# Side-chain substitutions in a minibinder against a PTS EIIB domain

The target is a PTS EIIB type-3 domain-containing protein from Erysipelotrichales.

Target sequence: MLRMVICCGGGMSSSVISVQIKKAIEDKGWEDEISVAFMPLLFLVKHQEEFDIAMLCPHTMHHAQEMARKNEIQLPMYVIPARLYGSMNLEYLREDAEDILKIYAETKENPLHFPGEKFLEVKRNTSHRRWIKKHPQAVQD

Starting sequence of the 71-residue minibinder: STKEEREFNEKLRGGLEFDDIMYDWLSGKISWEEAERRFKKLVKKYAGTKAGREIVKMMEKRFREYKKMHQ

Structure prediction before any mutation:
């Protein structure tokens, strides 16, 4: 079971997203494979033990950096590319979460981005795994 | 469908605008009174469509929760 929490700054965009994500979980038959919760990032501190990874709205990146610096969050926090957050493709989100967890196991940086990417500057609308398959040059950086 | 996509995108835009207002308040950039003014404008902006009224209902519930935190 992969336990994900999607976080935004005010809790409203993640609430809108929750409708589509819950439906996608049902449509794919993934109820026994993944769970997705939704809350404002501020509330995550008291709930972080319930999850394996936080999937963050890009606007929360600086707050997440501060929380990690203060050791308020030990949960891996992945800043979702804006186009991926807006498109709500569950397969892409799951792929990124799984791949970030592997990186987190090897590093201690938090919040996380993929190698070769910079926070808030990522333009892909697919998972990193699918993007590097189409653009192998990007892996060299 | 195209209609379902447009309704989802409208709700998402409203939700993101709400998140921006509340984040500015939570971070101390604006007062509660300024957040209230911005929220009232946001409600009016989304009142004209069915999807807009649906996101407004959700935002009003969350705004009441934040108001309790302010008090």
């Amino acid at each position: 079971m992969l336990r994900m929490v999607i976080c935004c700054g005010g809790g409203m965009s993640s609430s809108v997203i929750s409708v589509q994500i819950k439906k996608a979980i049902e449509d794919k038959g993934w109820e026994d494979e993944i769970s997705v919760a939704f809350m404002p990032l501020l509330f995550l501190v008291k709930h972080q033990e319930e999850f394996d990874i936080a999937m963050l709205c890009p606007h929360t990146m600086h707050h997440a950096q501060e929380m990690a610096r203060k050791n308020e969050i030990q949960l891996p926090m992945y800043v979702i590319p804006a186009r991926l957050y807006g498109s709500m493709n569950l397969e892409y989100l799951r792929e990124d979460a799984e791949d970030i967890l592997k990186i987190y196991a090897e590093t201690k940086e938090n919040p996380l981005h993929f190698p070769g990417e910079k926070f808030l500057e990522v333009k892909r609308n697919t998972s990193h795994r699918r993007w590097i398959k189409k653009h192998p040059q990007a892996v060299q950086d | 469908s195209t209609k379902e996509e447009r309704e989802f995108n409208e709700k998402l835009r409203g939700g993101l605008e709400f998140d921006d207002i509340m984040y500015d308040w939570l971070s101390g950039k604006i007062s509660w009174e300024e957040a209230e003014r911005r929220f009232k404008k946001l409600v009016k902006k989304y009142a004209g469509t069915k999807a807009g009224r649906e996101i407004v209902k959700m935002m009003e519930k969350r705004f009441r929760e934040y108001k309790k935190m302010h008090q």

The site centers on the target's glycine loop, Gly9 to Gly11, and the following helix, which begins with Met12 and Ser13. The binder meets it with helices 1 and 3. Binder Asp19 hydrogen-bonds to the target backbone from Gly10 through Ser13, while binder Phe18, Ile55, Met58 and Met59 gather around target Met12.

All structures here are computed, so read every effect on binding as a prediction rather than a measurement. Each design is compared with the parent sequence, meaning the best one so far. Residues belong to the binder unless marked as the target's.

## Leu12 to Arg

In the Leu12 to Arg variant, the binder's predicted hold on the target is far weaker. Leu12, on helix 1, lies against target Ser13, Ile17 and Gly86, and with arginine the binder has no reliable placement. A long, charged side chain probably suits this largely nonpolar contact poorly.

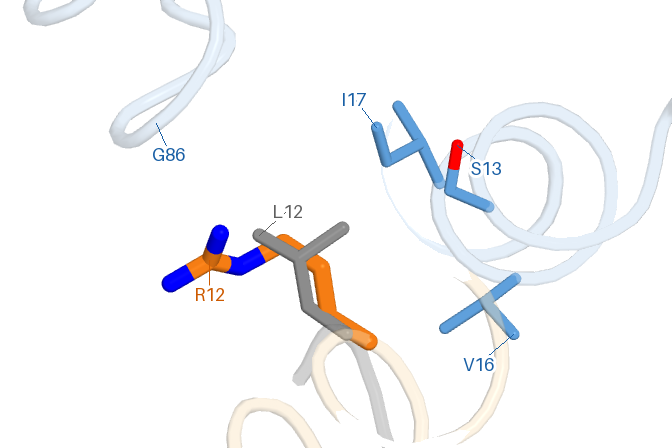
Leu12 to Arg, with the old side chain gray, the new one orange, and target Ser13, Val16, Ile17 and Gly86 blue. The close-ups each come from a single predicted structure, whose polar contacts are dashed; the text follows the consensus of the predictions, so the two can differ.

## Glu60 to Lys

Introduced into this binder, Glu60 to Lys is about neutral for predicted binding and is not kept. Neither residue at this helix 3 position steadily touches the target, which may explain why the charge reversal is tolerated.

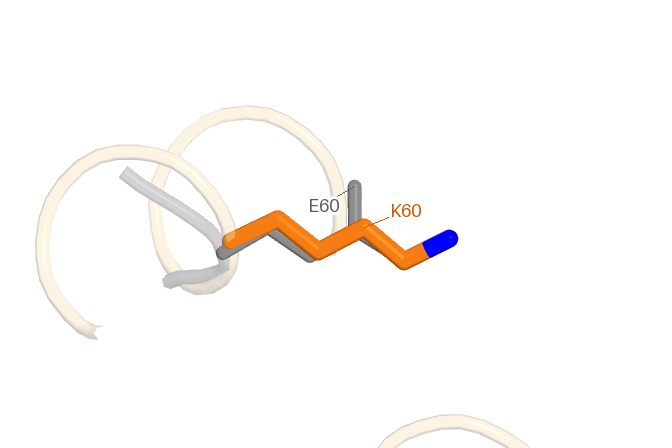
Glu60 to Lys, with no target residue near enough to draw.

## Gly15 to Ile and Asp19 to Pro

In terms of modeled binding, Gly15 to Ile with Asp19 to Pro is a large step backward, and no convincing complex forms. Proline cannot reproduce the aspartate's hydrogen bonds and tends to break helices, while isoleucine adds bulk where Gly15 grazes target Met12 and Ser13. Either could be responsible.

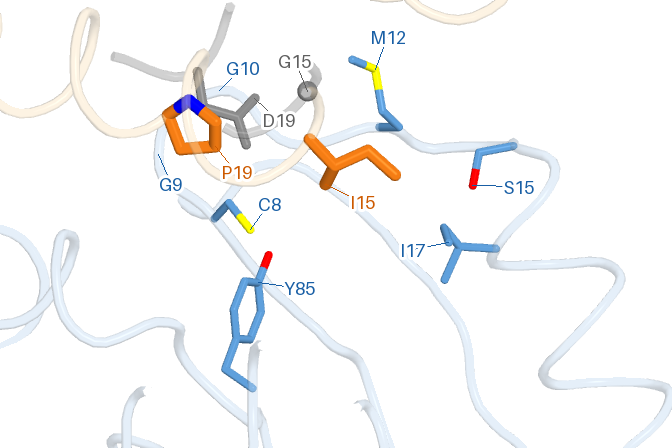
Gly15 to Ile and Asp19 to Pro, near target Cys8, Gly9, Gly10 and Met12.

## Tyr66 to Trp

The Tyr66 to Trp variant shows reduced predicted binding. Tyr66, on helix 3, rests on target Gly10 and hydrogen-bonds to its backbone. Tryptophan keeps both interactions and also reaches target Pro40, Leu42 and Phe43, so the contacts do not explain the loss. Touching more of the target does not guarantee a better design.

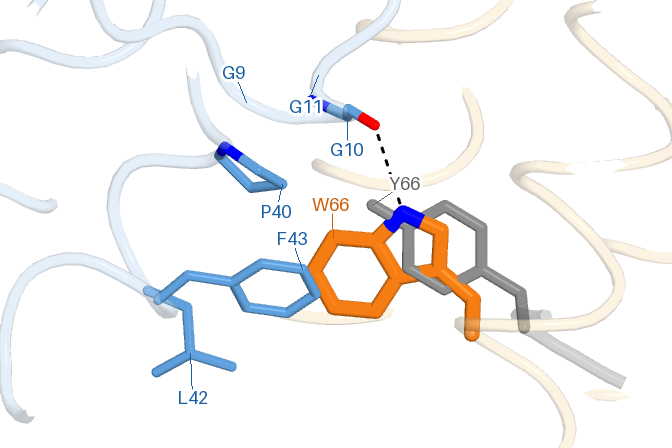
Tyr66 to Trp beside target Gly10, Pro40, Leu42 and Phe43.

## Tyr23 to Trp

With Tyr23 to Trp, the binder's computed hold is essentially unchanged, and tyrosine stays. Either ring extends from helix 1 to target Gly9 and His63, so the larger one finds no new partner. Elsewhere, Leu12 loses touch with target Gly86.

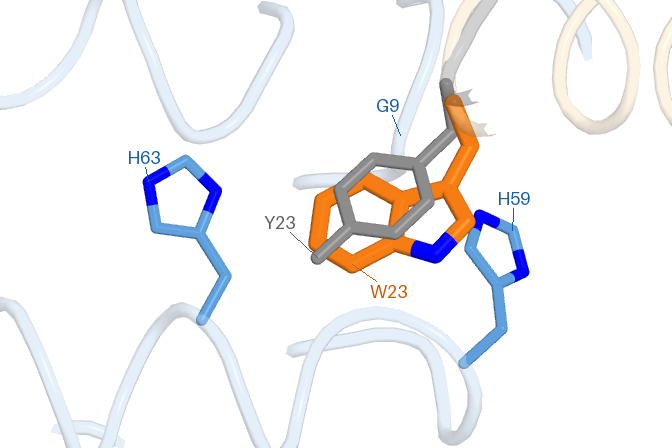
Tyr23 to Trp with target Gly9, His59 and His63.

## Lys11 to Ile and Tyr66 to Val

Introduced together, Lys11 to Ile and Tyr66 to Val are a major setback for predicted binding, leaving the binder's position uncertain. In the parent sequence, Lys11 leans on target Val16. Valine cannot supply the side-chain hydrogen bond from position 66 to target Gly10, and both new residues are β-branched, which helices tend to disfavor. Their effects cannot be separated.

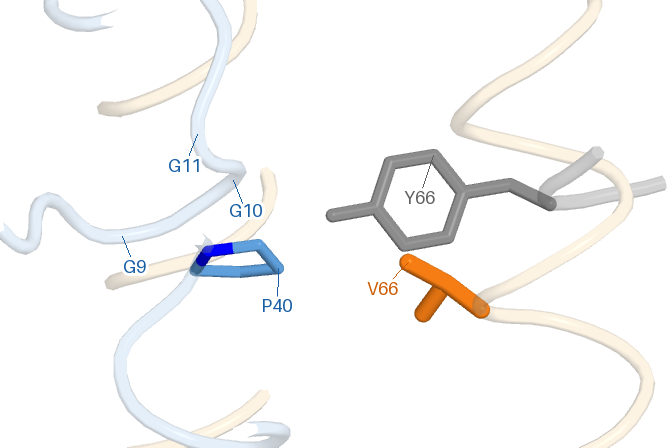
Tyr66 to Val near target Gly9, Gly10, Gly11 and Pro40.

## Tyr66 to Gln

For modeled binding, Tyr66 to Gln is a step backward from the parent sequence. No dependable bound arrangement emerges. Glutamine can donate a hydrogen bond, but its flexible chain may be a poor replacement for a ring resting on target Gly10.

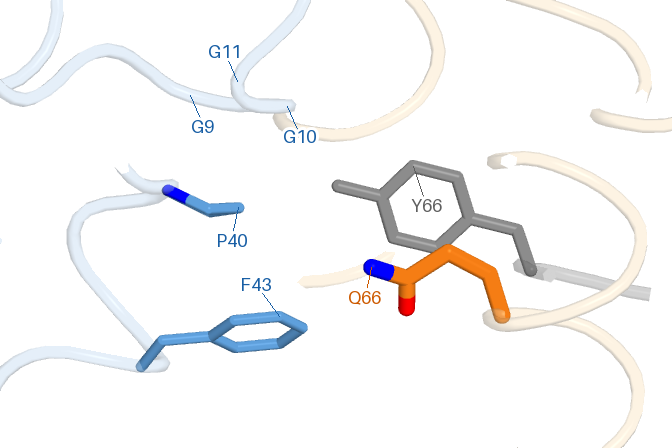
Tyr66 to Gln with the target's glycine loop, Pro40 and Phe43.

## Phe8 to Tyr

The Phe8 to Tyr variant shows improved predicted binding and becomes the parent sequence. This helix 1 ring still meets target Val16 and Gln20 but no longer target Met88. The hydroxyl may suit a partly exposed edge of the interface, although no new contact accounts for the gain.

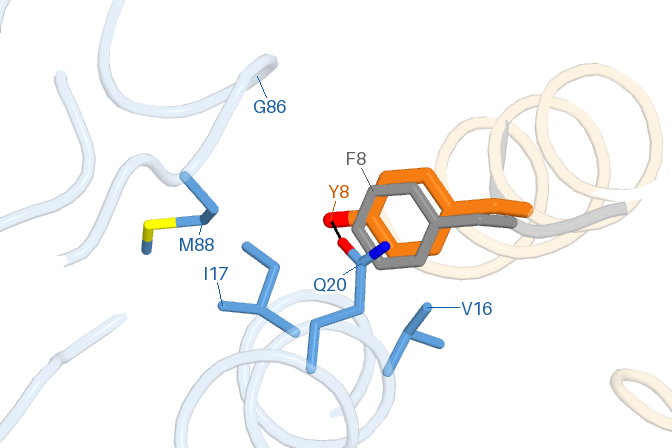
Phe8 to Tyr among target Val16, Gln20, Gly86 and Met88.

## Leu16 to Phe

In the Leu16 to Phe variant, the binder's expected hold is weaker. Leu16, on helix 1, touches target Ser13, and phenylalanine keeps that contact while adding target Tyr85. The rigid ring may fit awkwardly so near the hydrogen bonds of Asp19, but the contacts reveal no clear penalty.

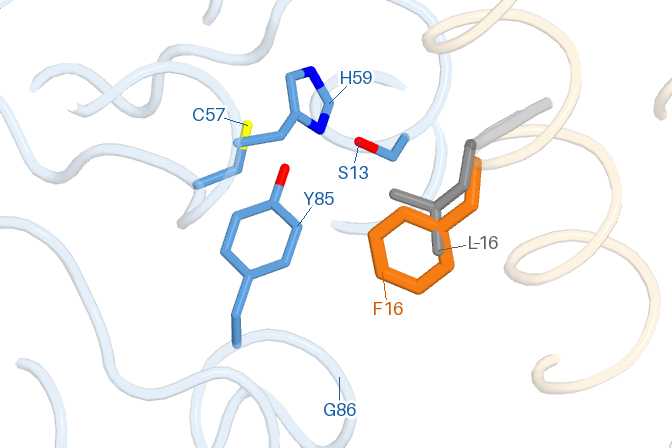
Leu16 to Phe near target Ser13, His59, Tyr85 and Gly86.

## Leu16 to Phe and Ala47 to Ser

Made as a pair, Leu16 to Phe and Ala47 to Ser are a setback for computed binding. Phenylalanine again meets target Ser13 and Tyr85, while position 47, on helix 2, has no stable target contact before or after. Since Phe16 is unfavorable alone, it is the likelier cause.

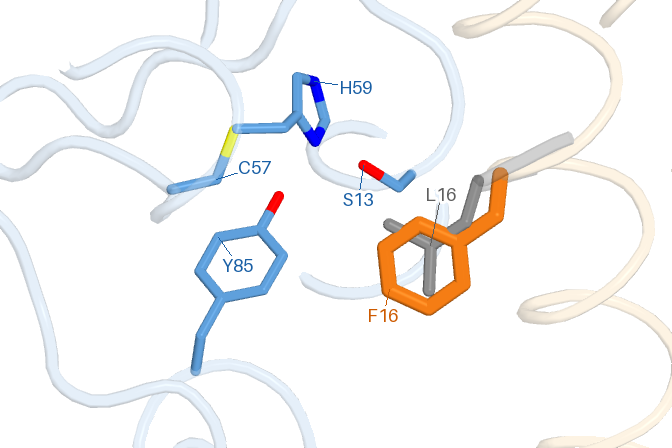
Leu16 to Phe with target Ser13, Cys57, His59 and Tyr85.

## Gly15 to Ala

In terms of predicted binding, Gly15 to Ala falls behind the parent sequence. Glycine only brushes target Met12 and Ser13, whereas alanine presses against both. Alanine usually favors a helix, so the loss suggests that helix 1 passes too close to the target here to welcome even a methyl group.

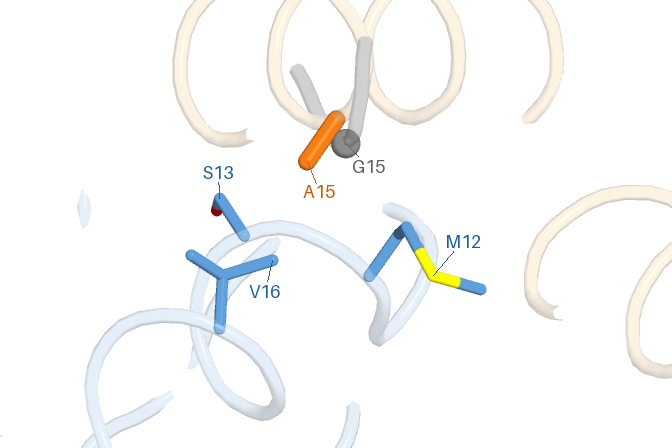
Gly15 to Ala facing target Met12, Ser13 and Val16.

## Val56 to Ile and Arg62 to Gln

The variant with Val56 to Ile and Arg62 to Gln shows improved modeled binding, and both helix 3 substitutions carry forward. Position 56 makes no lasting target contact with either residue. Arg62 hydrogen-bonds to the target's glycine loop in the starting design, but in the parent sequence it only lies against target Met12, as glutamine now does. Elsewhere, Tyr8 gains a hydrogen bond to the backbone of target Gly86. The binder may settle a little differently, but neither substitution can be credited alone.

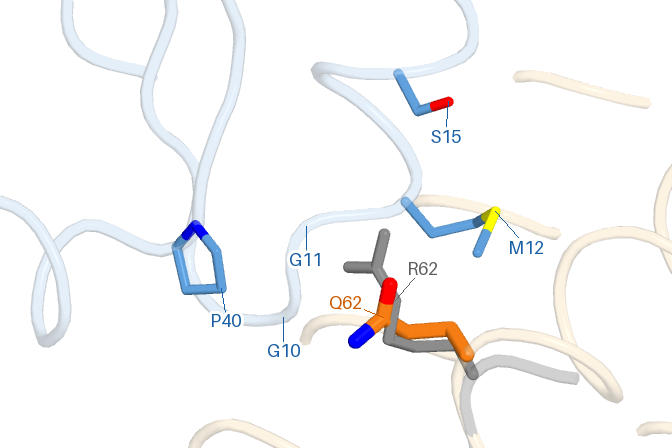
Arg62 to Gln beside target Gly10, Gly11, Met12 and Ser15.

## Gly15 to Tyr and Gln62 to Leu

With Gly15 to Tyr and Gln62 to Leu, the predicted hold is far weaker, and the binder finds no well-defined seat. Given the alanine result, crowding of target Met12 and Ser13 by Tyr15 is plausible. Replacing the polar Gln62 beside target Met12 may also contribute.

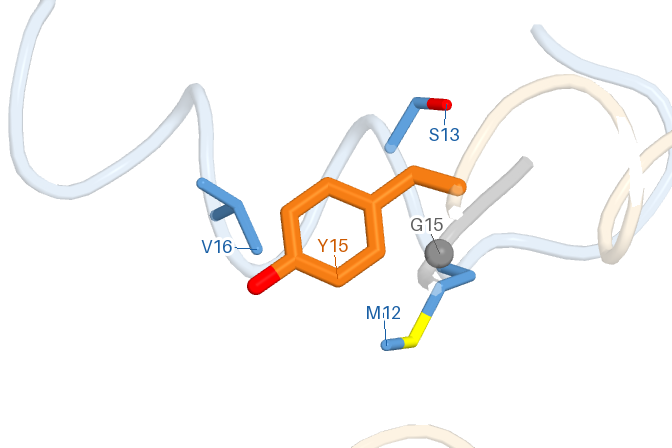
Gly15 to Tyr with target Met12, Ser13 and Val16.

## Lys11 to Tyr and Leu26 to Asp

Introduced into helix 1, Lys11 to Tyr and Leu26 to Asp are a severe setback for expected binding, with no trustworthy complex. Lys11 only skims target Val16 in the parent sequence, while Leu26 sits against target Leu42. A carboxylate beside that hydrophobic residue is probably costly, though Tyr11 may share the blame.

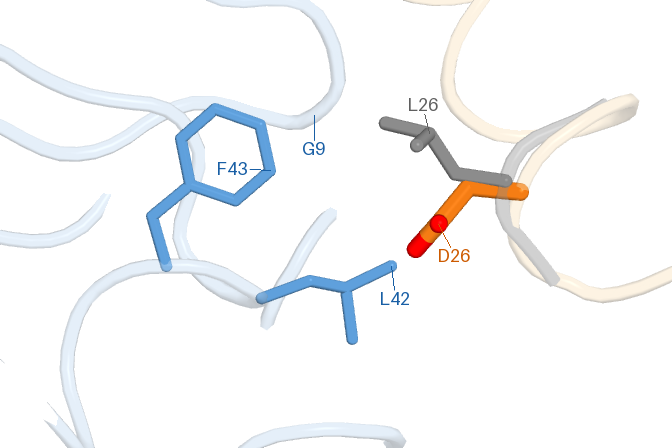
Leu26 to Asp, overlaid on the earlier design's pose, near target Gly9, Leu42 and Phe43.

## Tyr23 to Asn and Met58 to Tyr

For computed binding, Tyr23 to Asn with Met58 to Tyr is a large step backward. Asn23 hydrogen-bonds to target His63 but gives up the ring's packing against target Gly9 and His63. On helix 3, Tyr58 hardly reaches target Met12, which Met58 contacts, and Ile55 loses that contact too. New contacts elsewhere, such as Phe18 and Met22 with target Gly10, apparently cannot offset the lost packing.

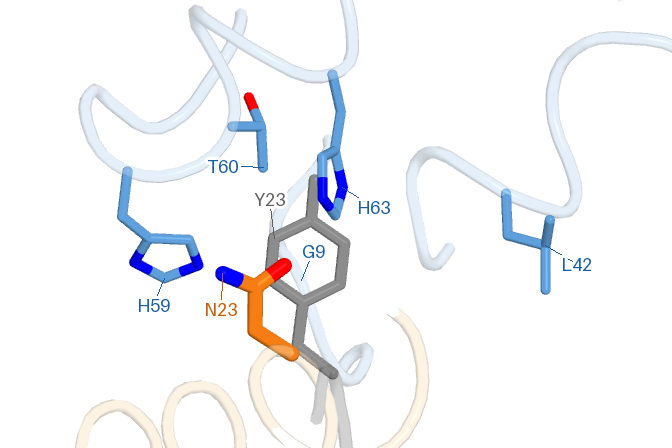
Tyr23 to Asn near target Gly9, Leu42, His59 and His63.

## Tyr23 to Leu

The Tyr23 to Leu variant shows improved predicted binding and becomes the parent sequence. Leucine keeps the contacts with target Gly9 and His63 and takes over target Leu42 from Leu26. Asp19 also gains contact with target Gly9 and His59. A compact hydrophobic side chain may let helix 1 settle closer than either aromatic ring allows, while supplying packing that asparagine lacks.

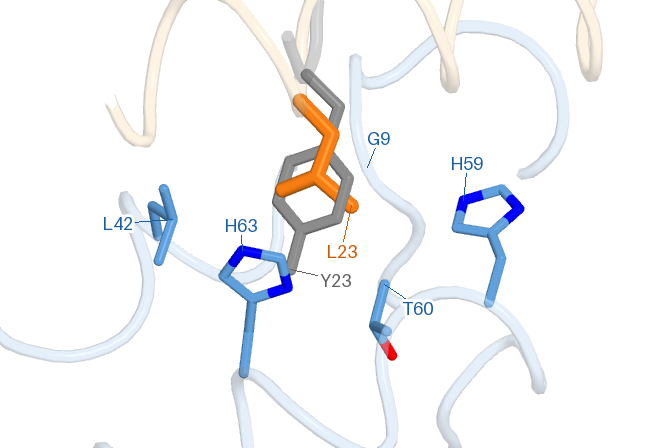
Tyr23 to Leu near target Gly9, Leu42, His59 and His63.

## Met59 to Leu and Tyr66 to His

In the variant with Met59 to Leu and Tyr66 to His, the modeled hold is weaker. Leu59 still touches target Met12, and His66 keeps the hydrogen bond to target Gly10, but it misses target Phe43, which Tyr66 reaches in the parent sequence. Despite some new contacts elsewhere, Leu23 parts from target Leu42 and Ile55 from target Met12. Looser hydrophobic packing, caused by either substitution, may explain the result.

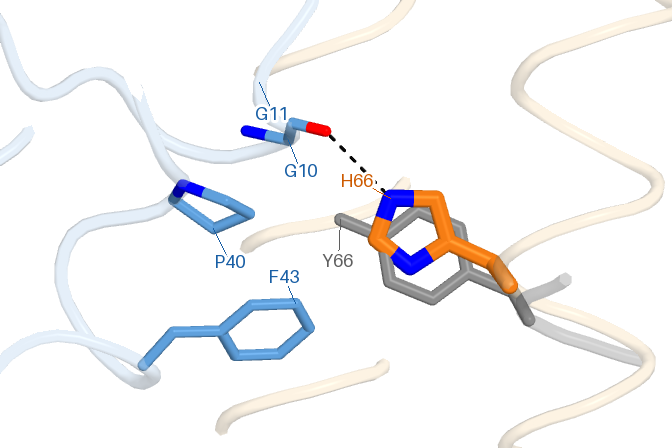
Tyr66 to His with target Gly10, Gly11, Pro40 and Phe43.

## Tyr8 to Phe and Leu23 to Tyr

Introduced together, Tyr8 to Phe and Leu23 to Tyr are a major setback for predicted binding. Both restore starting residues. Phe8 regains target Met88, contact with target Leu42 passes back from position 23 to Leu26, Asp19 loses target His59, and Leu12 loses target Gly86. The outcome agrees with the separate gains from Tyr8 and Leu23.

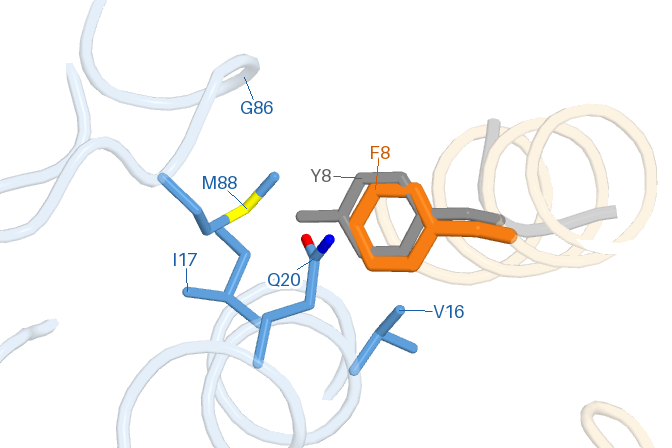
Tyr8 to Phe among target Val16, Gln20, Gly86 and Met88.

## The resulting binder

The best design combines Phe8 to Tyr, Tyr23 to Leu, Val56 to Ile and Arg62 to Gln. It is predicted to bind far better than the starting design, and its interface is modeled with confidence.

Final sequence: STKEEREYNEKLRGGLEFDDIMLDWLSGKISWEEAERRFKKLVKKYAGTKAGREIIKMMEKQFREYKKMHQ

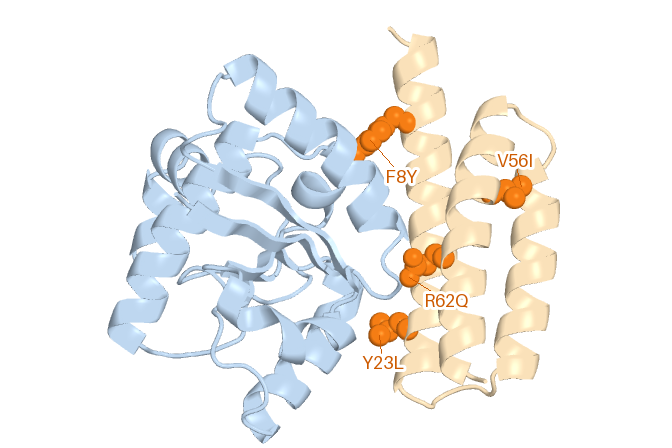
The final complex, with the target pale blue, the binder pale orange and the substituted side chains as orange spheres.

## What this target wants from a binder

The predictions favor an interface built around Asp19, whose carboxylate suits the backbone of the target's glycine loop and the start of the next helix. Phe18, Ile55, Met58 and Met59 form a hydrophobic cradle for target Met12, joined by Gln62, whose benefit is seen only together with Ile56.

Around this center, they favor tyrosine at position 8 against target Val16 and Gln20, leucines at 12 and 16 by target Ser13, and a compact leucine at 23 touching target Gly9, Leu42 and His63. Position 15 does best as glycine. Position 66 does best as tyrosine, which hydrogen-bonds to target Gly10 and rests on target Phe43.

The predictions argue against arginine at 12, added bulk at 15 or 16, and tryptophan or glutamine at 66. Paired substitutions also caution, less conclusively, against proline at 19, small polar or charged residues at 23 and 26, and tyrosine at 58.